Client: The target is copper resistance protein NlpE from Flavobacterium sp.: MKKFWMLAAAIFALSCSSDDSADDNQSSVKVDGQKYTYEHLLMSDASDFPLSDADAKTTYFYLVEPVPCSGAPCSRPVGMSITIVQPLGQTSLEGTYQFTPGTIPRANVYDHKSQSQSGAGSVTVTRLDNGEYELRFSEDATLVNQGFARSLKGKVKGNFEVIPFDYRTGNGQTN

The starting nanobody, numbered sequentially, is: QVQLVESGGGLVQPGRSLRLSCAASGYISSYFPRAWYRQAPGKQRELVASINSEGRTYYADSVKGRFTISRDNGKNTVYLQMNSLKPEDTAVYYCNVVILNYWGQGTQVTVSS

Here is the predicted structure of the unmutated complex.
Amino acid sequence: MKKFWMLAAAIFALSCSSDDSADDNQSSVKVDGQKYTYEHLLMSDASDFPLSDADAKTTYFYLVEPVPCSGAPCSRPVGMSITIVQPLGQTSLEGTYQFTPGTIPRANVYDHKSQSQSGAGSVTVTRLDNGEYELRFSEDATLVNQGFARSLKGKVKGNFEVIPFDYRTGNGQTN
Amino acid sequence: QVQLVESGGGLVQPGRSLRLSCAASGYISSYFPRAWYRQAPGKQRELVASINSEGRTYYADSVKGRFTISRDNGKNTVYLQMNSLKPEDTAVYYCNVVILNYWGQGTQVTVSS
């Protein structure tokens, strides 16, 4: 007599708990309330690029959406880039970074889907005990395109694969 | 998705000039540097010039003083003015949005000796 109620609860549980293999995709990022999903989490050290600040450590976190790759060359992932600029000699990426251009330390966010960059707010980087990173946006975070602001909410959490970047050839940029 | 299209390549005599253009199909944040790379036959691709969000420029030693990178206020187009061209400038030239890995298909520049 009580079997039907359990089925309804199981349906909601299945929609909420589908795959924990998405630990790299355990992000709850929303732009103007629309949820974004990322397939790959990457990071690289860009400090050696000639136009980087000479007395700064520059790190890129790159969030890759699943985007069909048609034609050759397969040119670019659709995703979000989070740049962290720190004083030289920093040994940890942990901290809270304001989206203030030209300052050190700072962060910047670029979102390919909305073609917008960070406006207000900050991102907090936490290194977890298992070696994962969590990047959490402040409640006032925005993305801006030509004066039009969108809310940026949530966090991304997971293992970030380190990729090399060779500015001399351009190899190692995200795909 | 954003696409980059190079134009302005061609065959020229040594000492002449060309102006390359790189048009983007959509908005690209000015926070990412824009760059020109080139690849000559049998050689590894090399950085030629770049420009950052503050307008600061970088040039490879082989082109410094002859090439000028610029971008317009719309941020959709990047240029490479190439003066005093030499046979060793012969290559396919690619525009790039650094870190985002946006590349054009390339434009051929040939400087006949």

Consultant: The structures and binding effects I describe all come from computed predictions rather than measurements.

Client: Is a variant with S29H, S30P and Y102R predicted to out-bind the starting design?

Consultant: No, it falls short, so the start remains our reference. Originally, binder S29 hydrogen-bonds to target Q117 and lies against Y110, binder Y102 hydrogen-bonds to target H112, and binder S30 has no regular partner. The variant cannot be placed reliably on the target, so its contacts offer no explanation.

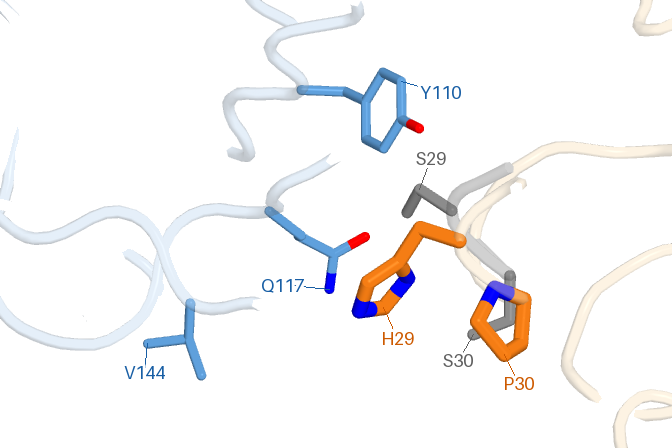
S29H and S30P near target Y110 and Q117, with old side chains gray, new ones orange and target residues blue. These views use one predicted model apiece and draw its polar contacts as dashes; the description keeps to bonds found in a majority of the models.

Client: Should I expect better or worse binding from G26N, Y27H, F32L and E54Y?

Consultant: Worse, and again the placement is uncertain. In the reference, binder Y27 makes backbone hydrogen bonds to target Y110 and Q115, while binder F32 rests against target Y60, S81 and Y110. Replacing both rings may weaken that patch, but four simultaneous mutations leave the cause open.

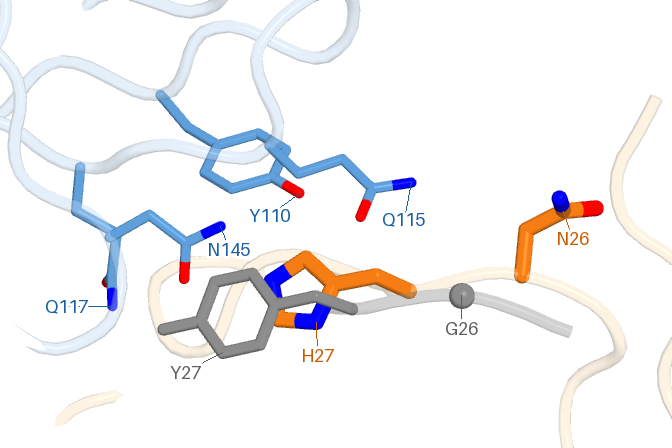
Y27H and G26N with target Y110, Q115 and Q117.

Client: What is the expected affinity change for E54D with I99F?

Consultant: A large increase, making this the reference. Binder I99 in CDR3 touches target Y60 and F165; phenylalanine keeps both, along with the backbone hydrogen bond to Q173, and also reaches A46 and F49. Binder R56 gains a hydrogen bond to the backbone of target L51. Position 54 has no lasting contact either way, so a better-filled aromatic pocket is the likelier explanation, though neither mutation appears alone.

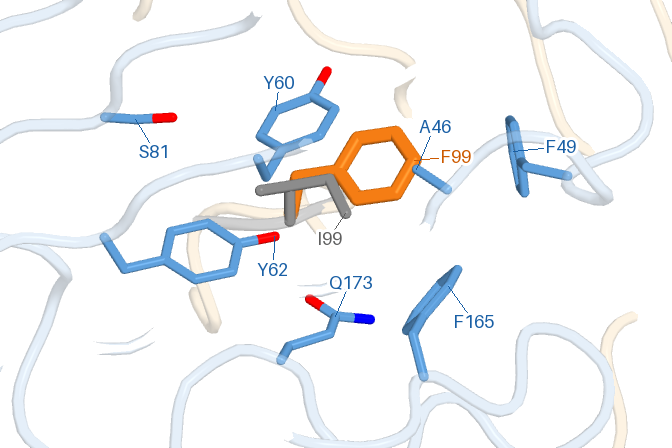
I99F among target A46, F49, Y60 and F165.

Client: Characterise the predicted outcome of Y27R, S29H and F99W.

Consultant: Strongly impaired binding. Tryptophan keeps the pocket contacts and adds target Y62, but in CDR1, binder R27 loses the backbone hydrogen bonds to target Y110 and Q115, and binder H29 loses the bond to target Q117. Those losses, or the larger ring's fit, could be responsible.

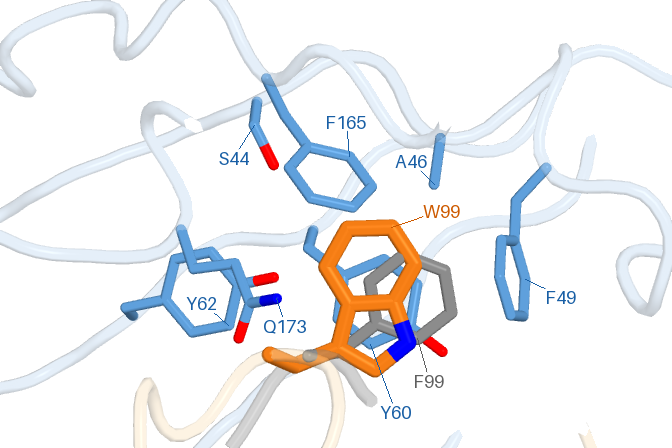
F99W among target F49, Y60, Y62 and F165.

Client: Can S50V, I51L and Y102H beat the reference in the predictions?

Consultant: No, they fall far short. Binder V50 gains contact with target F49 and L51, and binder position 51 hardly participates. However, histidine at 102 gives up the tyrosine's contact with target P77 and its hydrogen bond to H112. Binder N52 also loses its bond to target L51's backbone, so the losses plausibly outweigh the added packing.

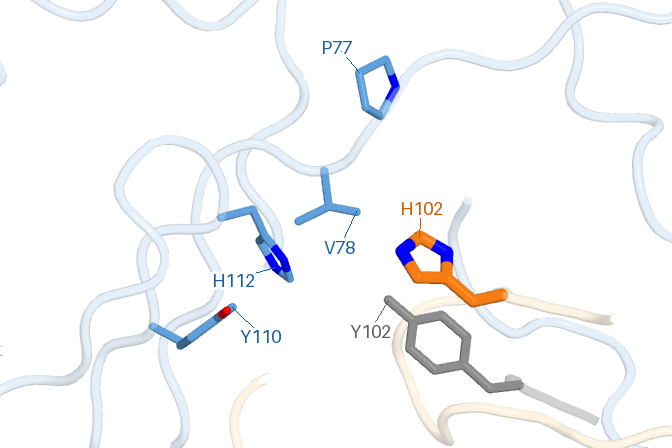
Y102H with target P77 and H112.

Client: I'm considering ordering Y31P, L100I and N101G. Is predicted binding better or worse?

Consultant: Better, and all three carry forward. Binder position 31 moves from target N108 to Y110. Binder position 100 leaves target Y110 for V78 and H112, gaining backbone hydrogen bonds to T174 and N175, while binder G101 keeps the backbone bond to target Q173. Glycine's flexibility may let CDR3 settle against the target's tail, and proline may stiffen CDR1, but their contributions cannot be separated.

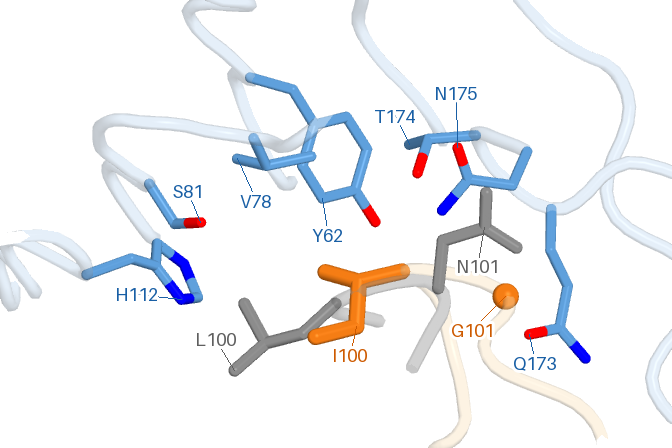
L100I and N101G with target V78, H112, Q173, T174 and N175.

Client: How is affinity expected to change with I51D, V97L, V98F and G101D?

Consultant: It decreases sharply, so the reference stays. Binder F98 adds target Y167 to the valine's partners, F49 and F165, but neighbouring binder F99 loses target A46 and F49. Binder positions 99 and 101 both lose their backbone bonds to target Q173. The added bulk may displace CDR3, and aspartate at the probably inward-facing binder position 51 could strain the fold.

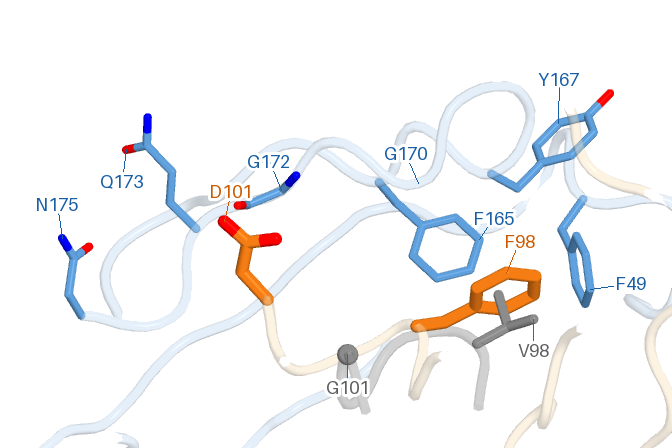
V98F and G101D with target F49, F165, Y167 and Q173.

Client: How would you describe the modelled effect of P31F with N96F?

Consultant: Greatly weakened binding. Binder F31 trades target Y110 for T83 and N108. At binder position 96, phenylalanine cannot make the asparagine's hydrogen bond to target Q173, and binder F99 loses its bond to that residue too. This suggests Q173 needs polar partners, although the CDR1 rearrangement may also contribute.

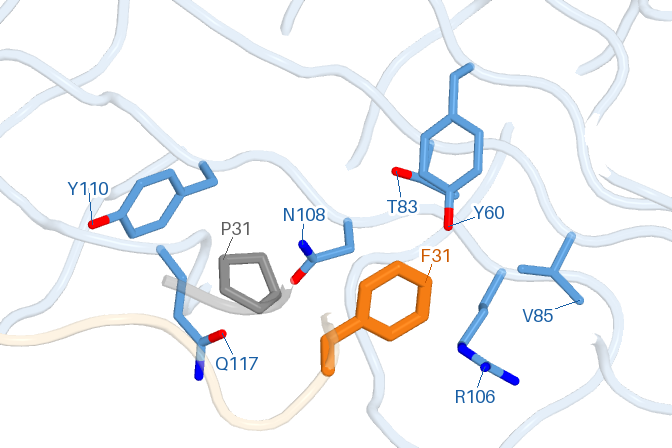
P31F with target T83, N108 and Y110.

Client: Would F32H with S50Y be predicted to out-bind the reference?

Consultant: No, it falls well short. Binder F32 lies against target Y60, S81 and H112, whereas the smaller, more polar histidine only skims that area. Binder Y50 reaches target P50, but that apparently does not compensate, and its bulk may itself be a cost.

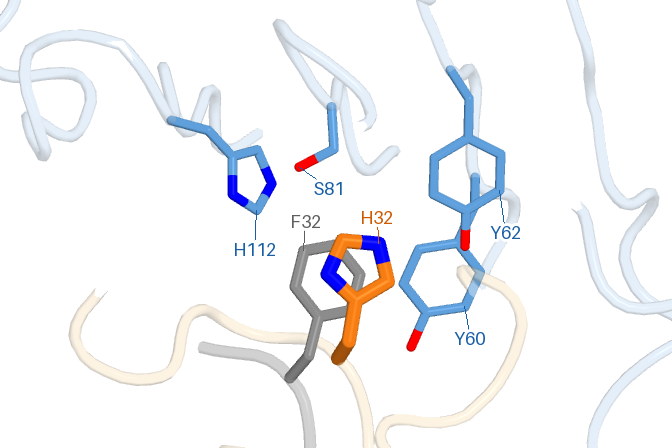
F32H with target Y60, S81 and H112.

Client: Do Y27L, S50T, N52D and I100L give better or worse predicted binding?

Consultant: Better; this becomes the reference. Binder T50 sits against target F49 and L51, which serine only grazes, and binder F99 gains backbone hydrogen bonding to target T174. Binder D52 still touches target L51 but loses a hydrogen bond. The restored binder L100 keeps target V78 and its backbone bonds, while binder position 27 is marginal before and after. Threonine's modest extra bulk may help, though no variant isolates it.

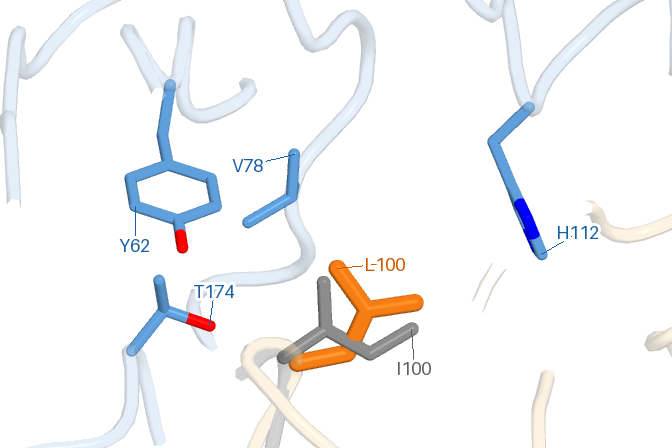
I100L with target V78, H112 and T174.

Client: What affinity change is expected from L27Y, P31F and G101N?

Consultant: A large decrease, despite several added contacts. Binder Y27 regains backbone bonds to target Y110 and Q115, and binder N101 touches target Q173 through N175. But binder F31 leaves target Y110 and Q117, binder V98 loses target F165, and binder F99 loses target Y62 and a backbone bond to T174. The grip of CDR3 may matter more than those gains.

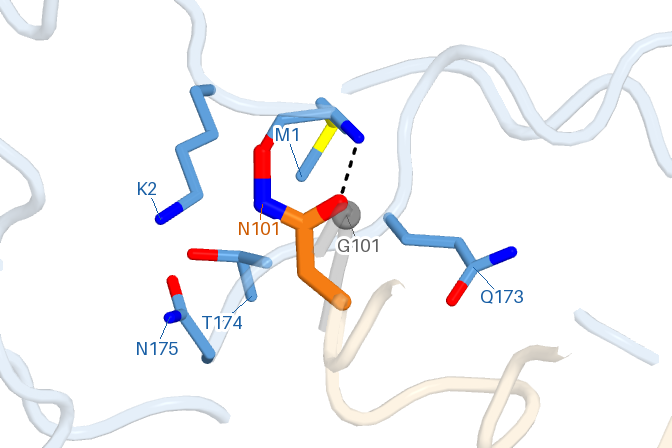
G101N with target Q173, T174 and N175.

Client: Characterise the computed result for P33M, D52N and V97A.

Consultant: Heavily impaired binding. Locally little changes: binder M33 keeps target F49 and adds L51, binder N52 still touches target L51, and binder position 97 stays peripheral. Elsewhere, binder F32, V98 and L100 lose target Y60, F165 and N175, respectively. Perhaps the proline or valine supports the loops' shape; the direct contacts don't explain the drop.

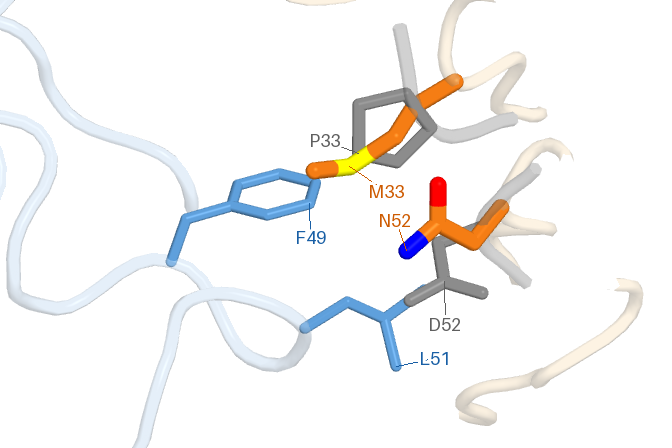
P33M and D52N with target F49 and L51.

Client: Can L27N with T50W overtake the reference in the models?

Consultant: No, it trails badly. Binder position 27 remains marginal, but tryptophan at 50 exchanges target L51 for F165, and the binder shifts position. Binder D52 and R56 lose interactions with target L51, and binder R56 approaches the like-charged target R106. Tryptophan is probably too large for this spot.

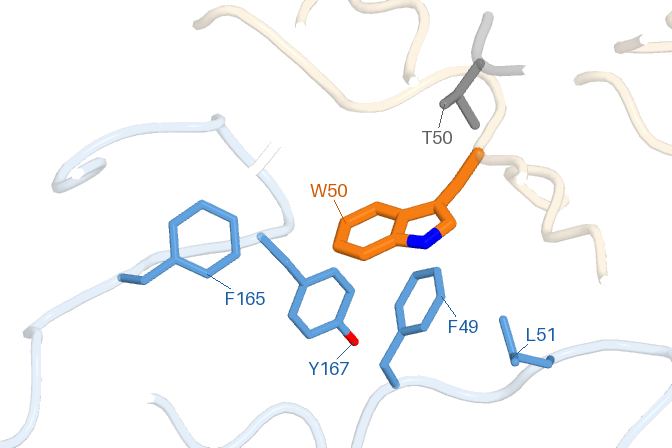
T50W with target F49, L51 and F165.

Client: If I order T50I, F99Y and Y102R, should I expect better or worse binding?

Consultant: Much worse. Binder I50 adds contact with target P50, and binder position 102 is peripheral either way. Binder Y99 keeps the phenylalanine's pocket partners but loses its backbone bond to target Q173, while binder L100 loses its bond to target N175. The extra hydroxyl may nudge CDR3 out of place, though it shares the variant with two other mutations.

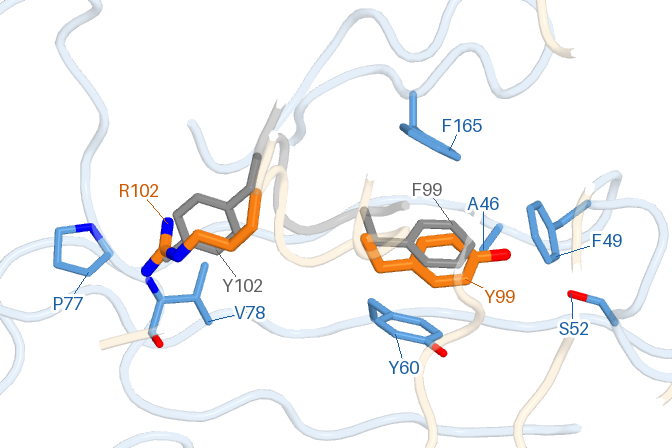
F99Y and Y102R with target F49, Y60, P77 and F165.

Client: What is the predicted affinity change for D52M with F99V?

Consultant: A steep decrease. Binder M52 touches target L51 just as aspartate does. Binder V99 keeps its backbone bonds but no longer reaches target A46 or F49, and binder L100 loses target V78 and N175. Isoleucine at 99 misses A46 and F49 too, suggesting these smaller side chains underfill the pocket.

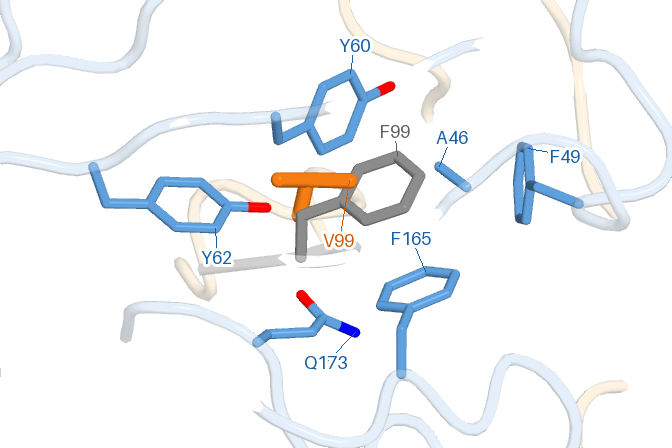
F99V among target A46, F49, Y60 and F165.

Client: Describe the predicted outcome of P33S, T50I and N96Y.

Consultant: Much poorer binding. Binder S33 still touches target F49, and binder I50 adds target P50. Binder Y96 hydrogen-bonds to the backbone of target N171 instead of Q173, and binder F99 loses backbone bonds to target Q173 and T174. As with phenylalanine at 96, a ring here appears to disturb the pairing with the target's tail.

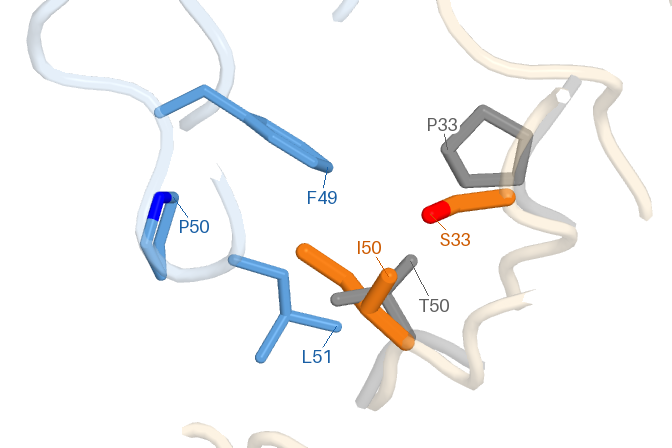
T50I and P33S with target F49, P50 and L51.

Client: Are P31F, V98G and G101Q predicted to out-bind the reference?

Consultant: No, they fall far behind, and the binder sits differently. Binder F31 moves to a patch around target Y62 and S81. Glycine at 98 strips away the side chain that meets target F49 and F165, and binder positions 96, 99 and 101 all lose their hydrogen bonds to target Q173. The new CDR1 contacts evidently cannot replace that CDR3 anchor.

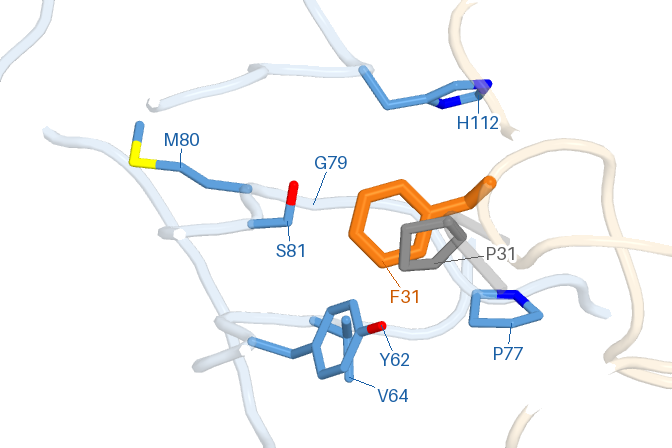
P31F with target Y62, S81 and H112, the old binder overlaid on the new pose.

Client: Which design comes out best overall?

Consultant: The current reference, carrying Y27L, Y31P, S50T, N52D, E54D, I99F and N101G. Its modelled interface is confident, and it is predicted to bind far better than the start: QVQLVESGGGLVQPGRSLRLSCAASGLISSPFPRAWYRQAPGKQRELVATIDSDGRTYYADSVKGRFTISRDNGKNTVYLQMNSLKPEDTAVYYCNVVFLGYWGQGTQVTVSS

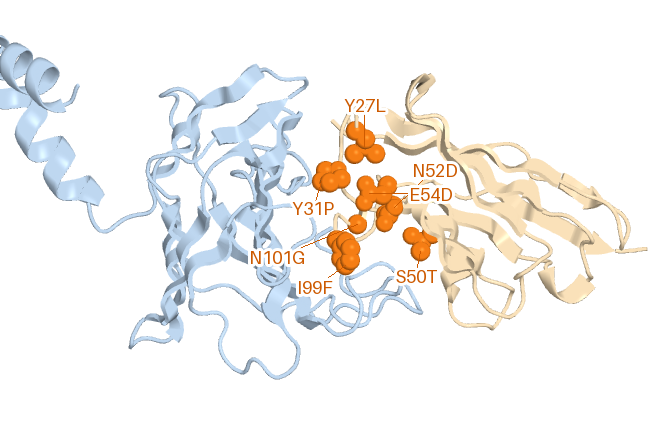
The final complex, with the target pale blue, the binder pale orange and side chains differing from the start as orange spheres.

Client: What does this target want from a binder?

Consultant: The predictions favor phenylalanine at binder position 99, filling the pocket of target A46, F49, Y60, Y62 and F165, with valine beside it at 98. They also favor hydrogen bonds to target Q173 through N175, supplied by binder N96 and the backbone of 99 to 101, with leucine or isoleucine at 100 and glycine at 101.

In CDR1, the favored residues are binder P31 against target Y110, F32 against Y60 and P33 against F49. In CDR2, a small, polar threonine at 50 suits target F49 and L51, with binder D52, R56 and Y58 also meeting L51. Binder framework residues Y37, R45 and L47 hydrogen-bond along target Y167 through N171 and are worth preserving, though no variant changes them.

The predictions argue against rings at binder positions 50 and 96, phenylalanine at 31, larger residues at 101, and replacing F32 or F99. Since mutations always come in groups, these are inferences, but added contacts repeatedly fail to pay when CDR3 loses its hold on the pocket or the tail.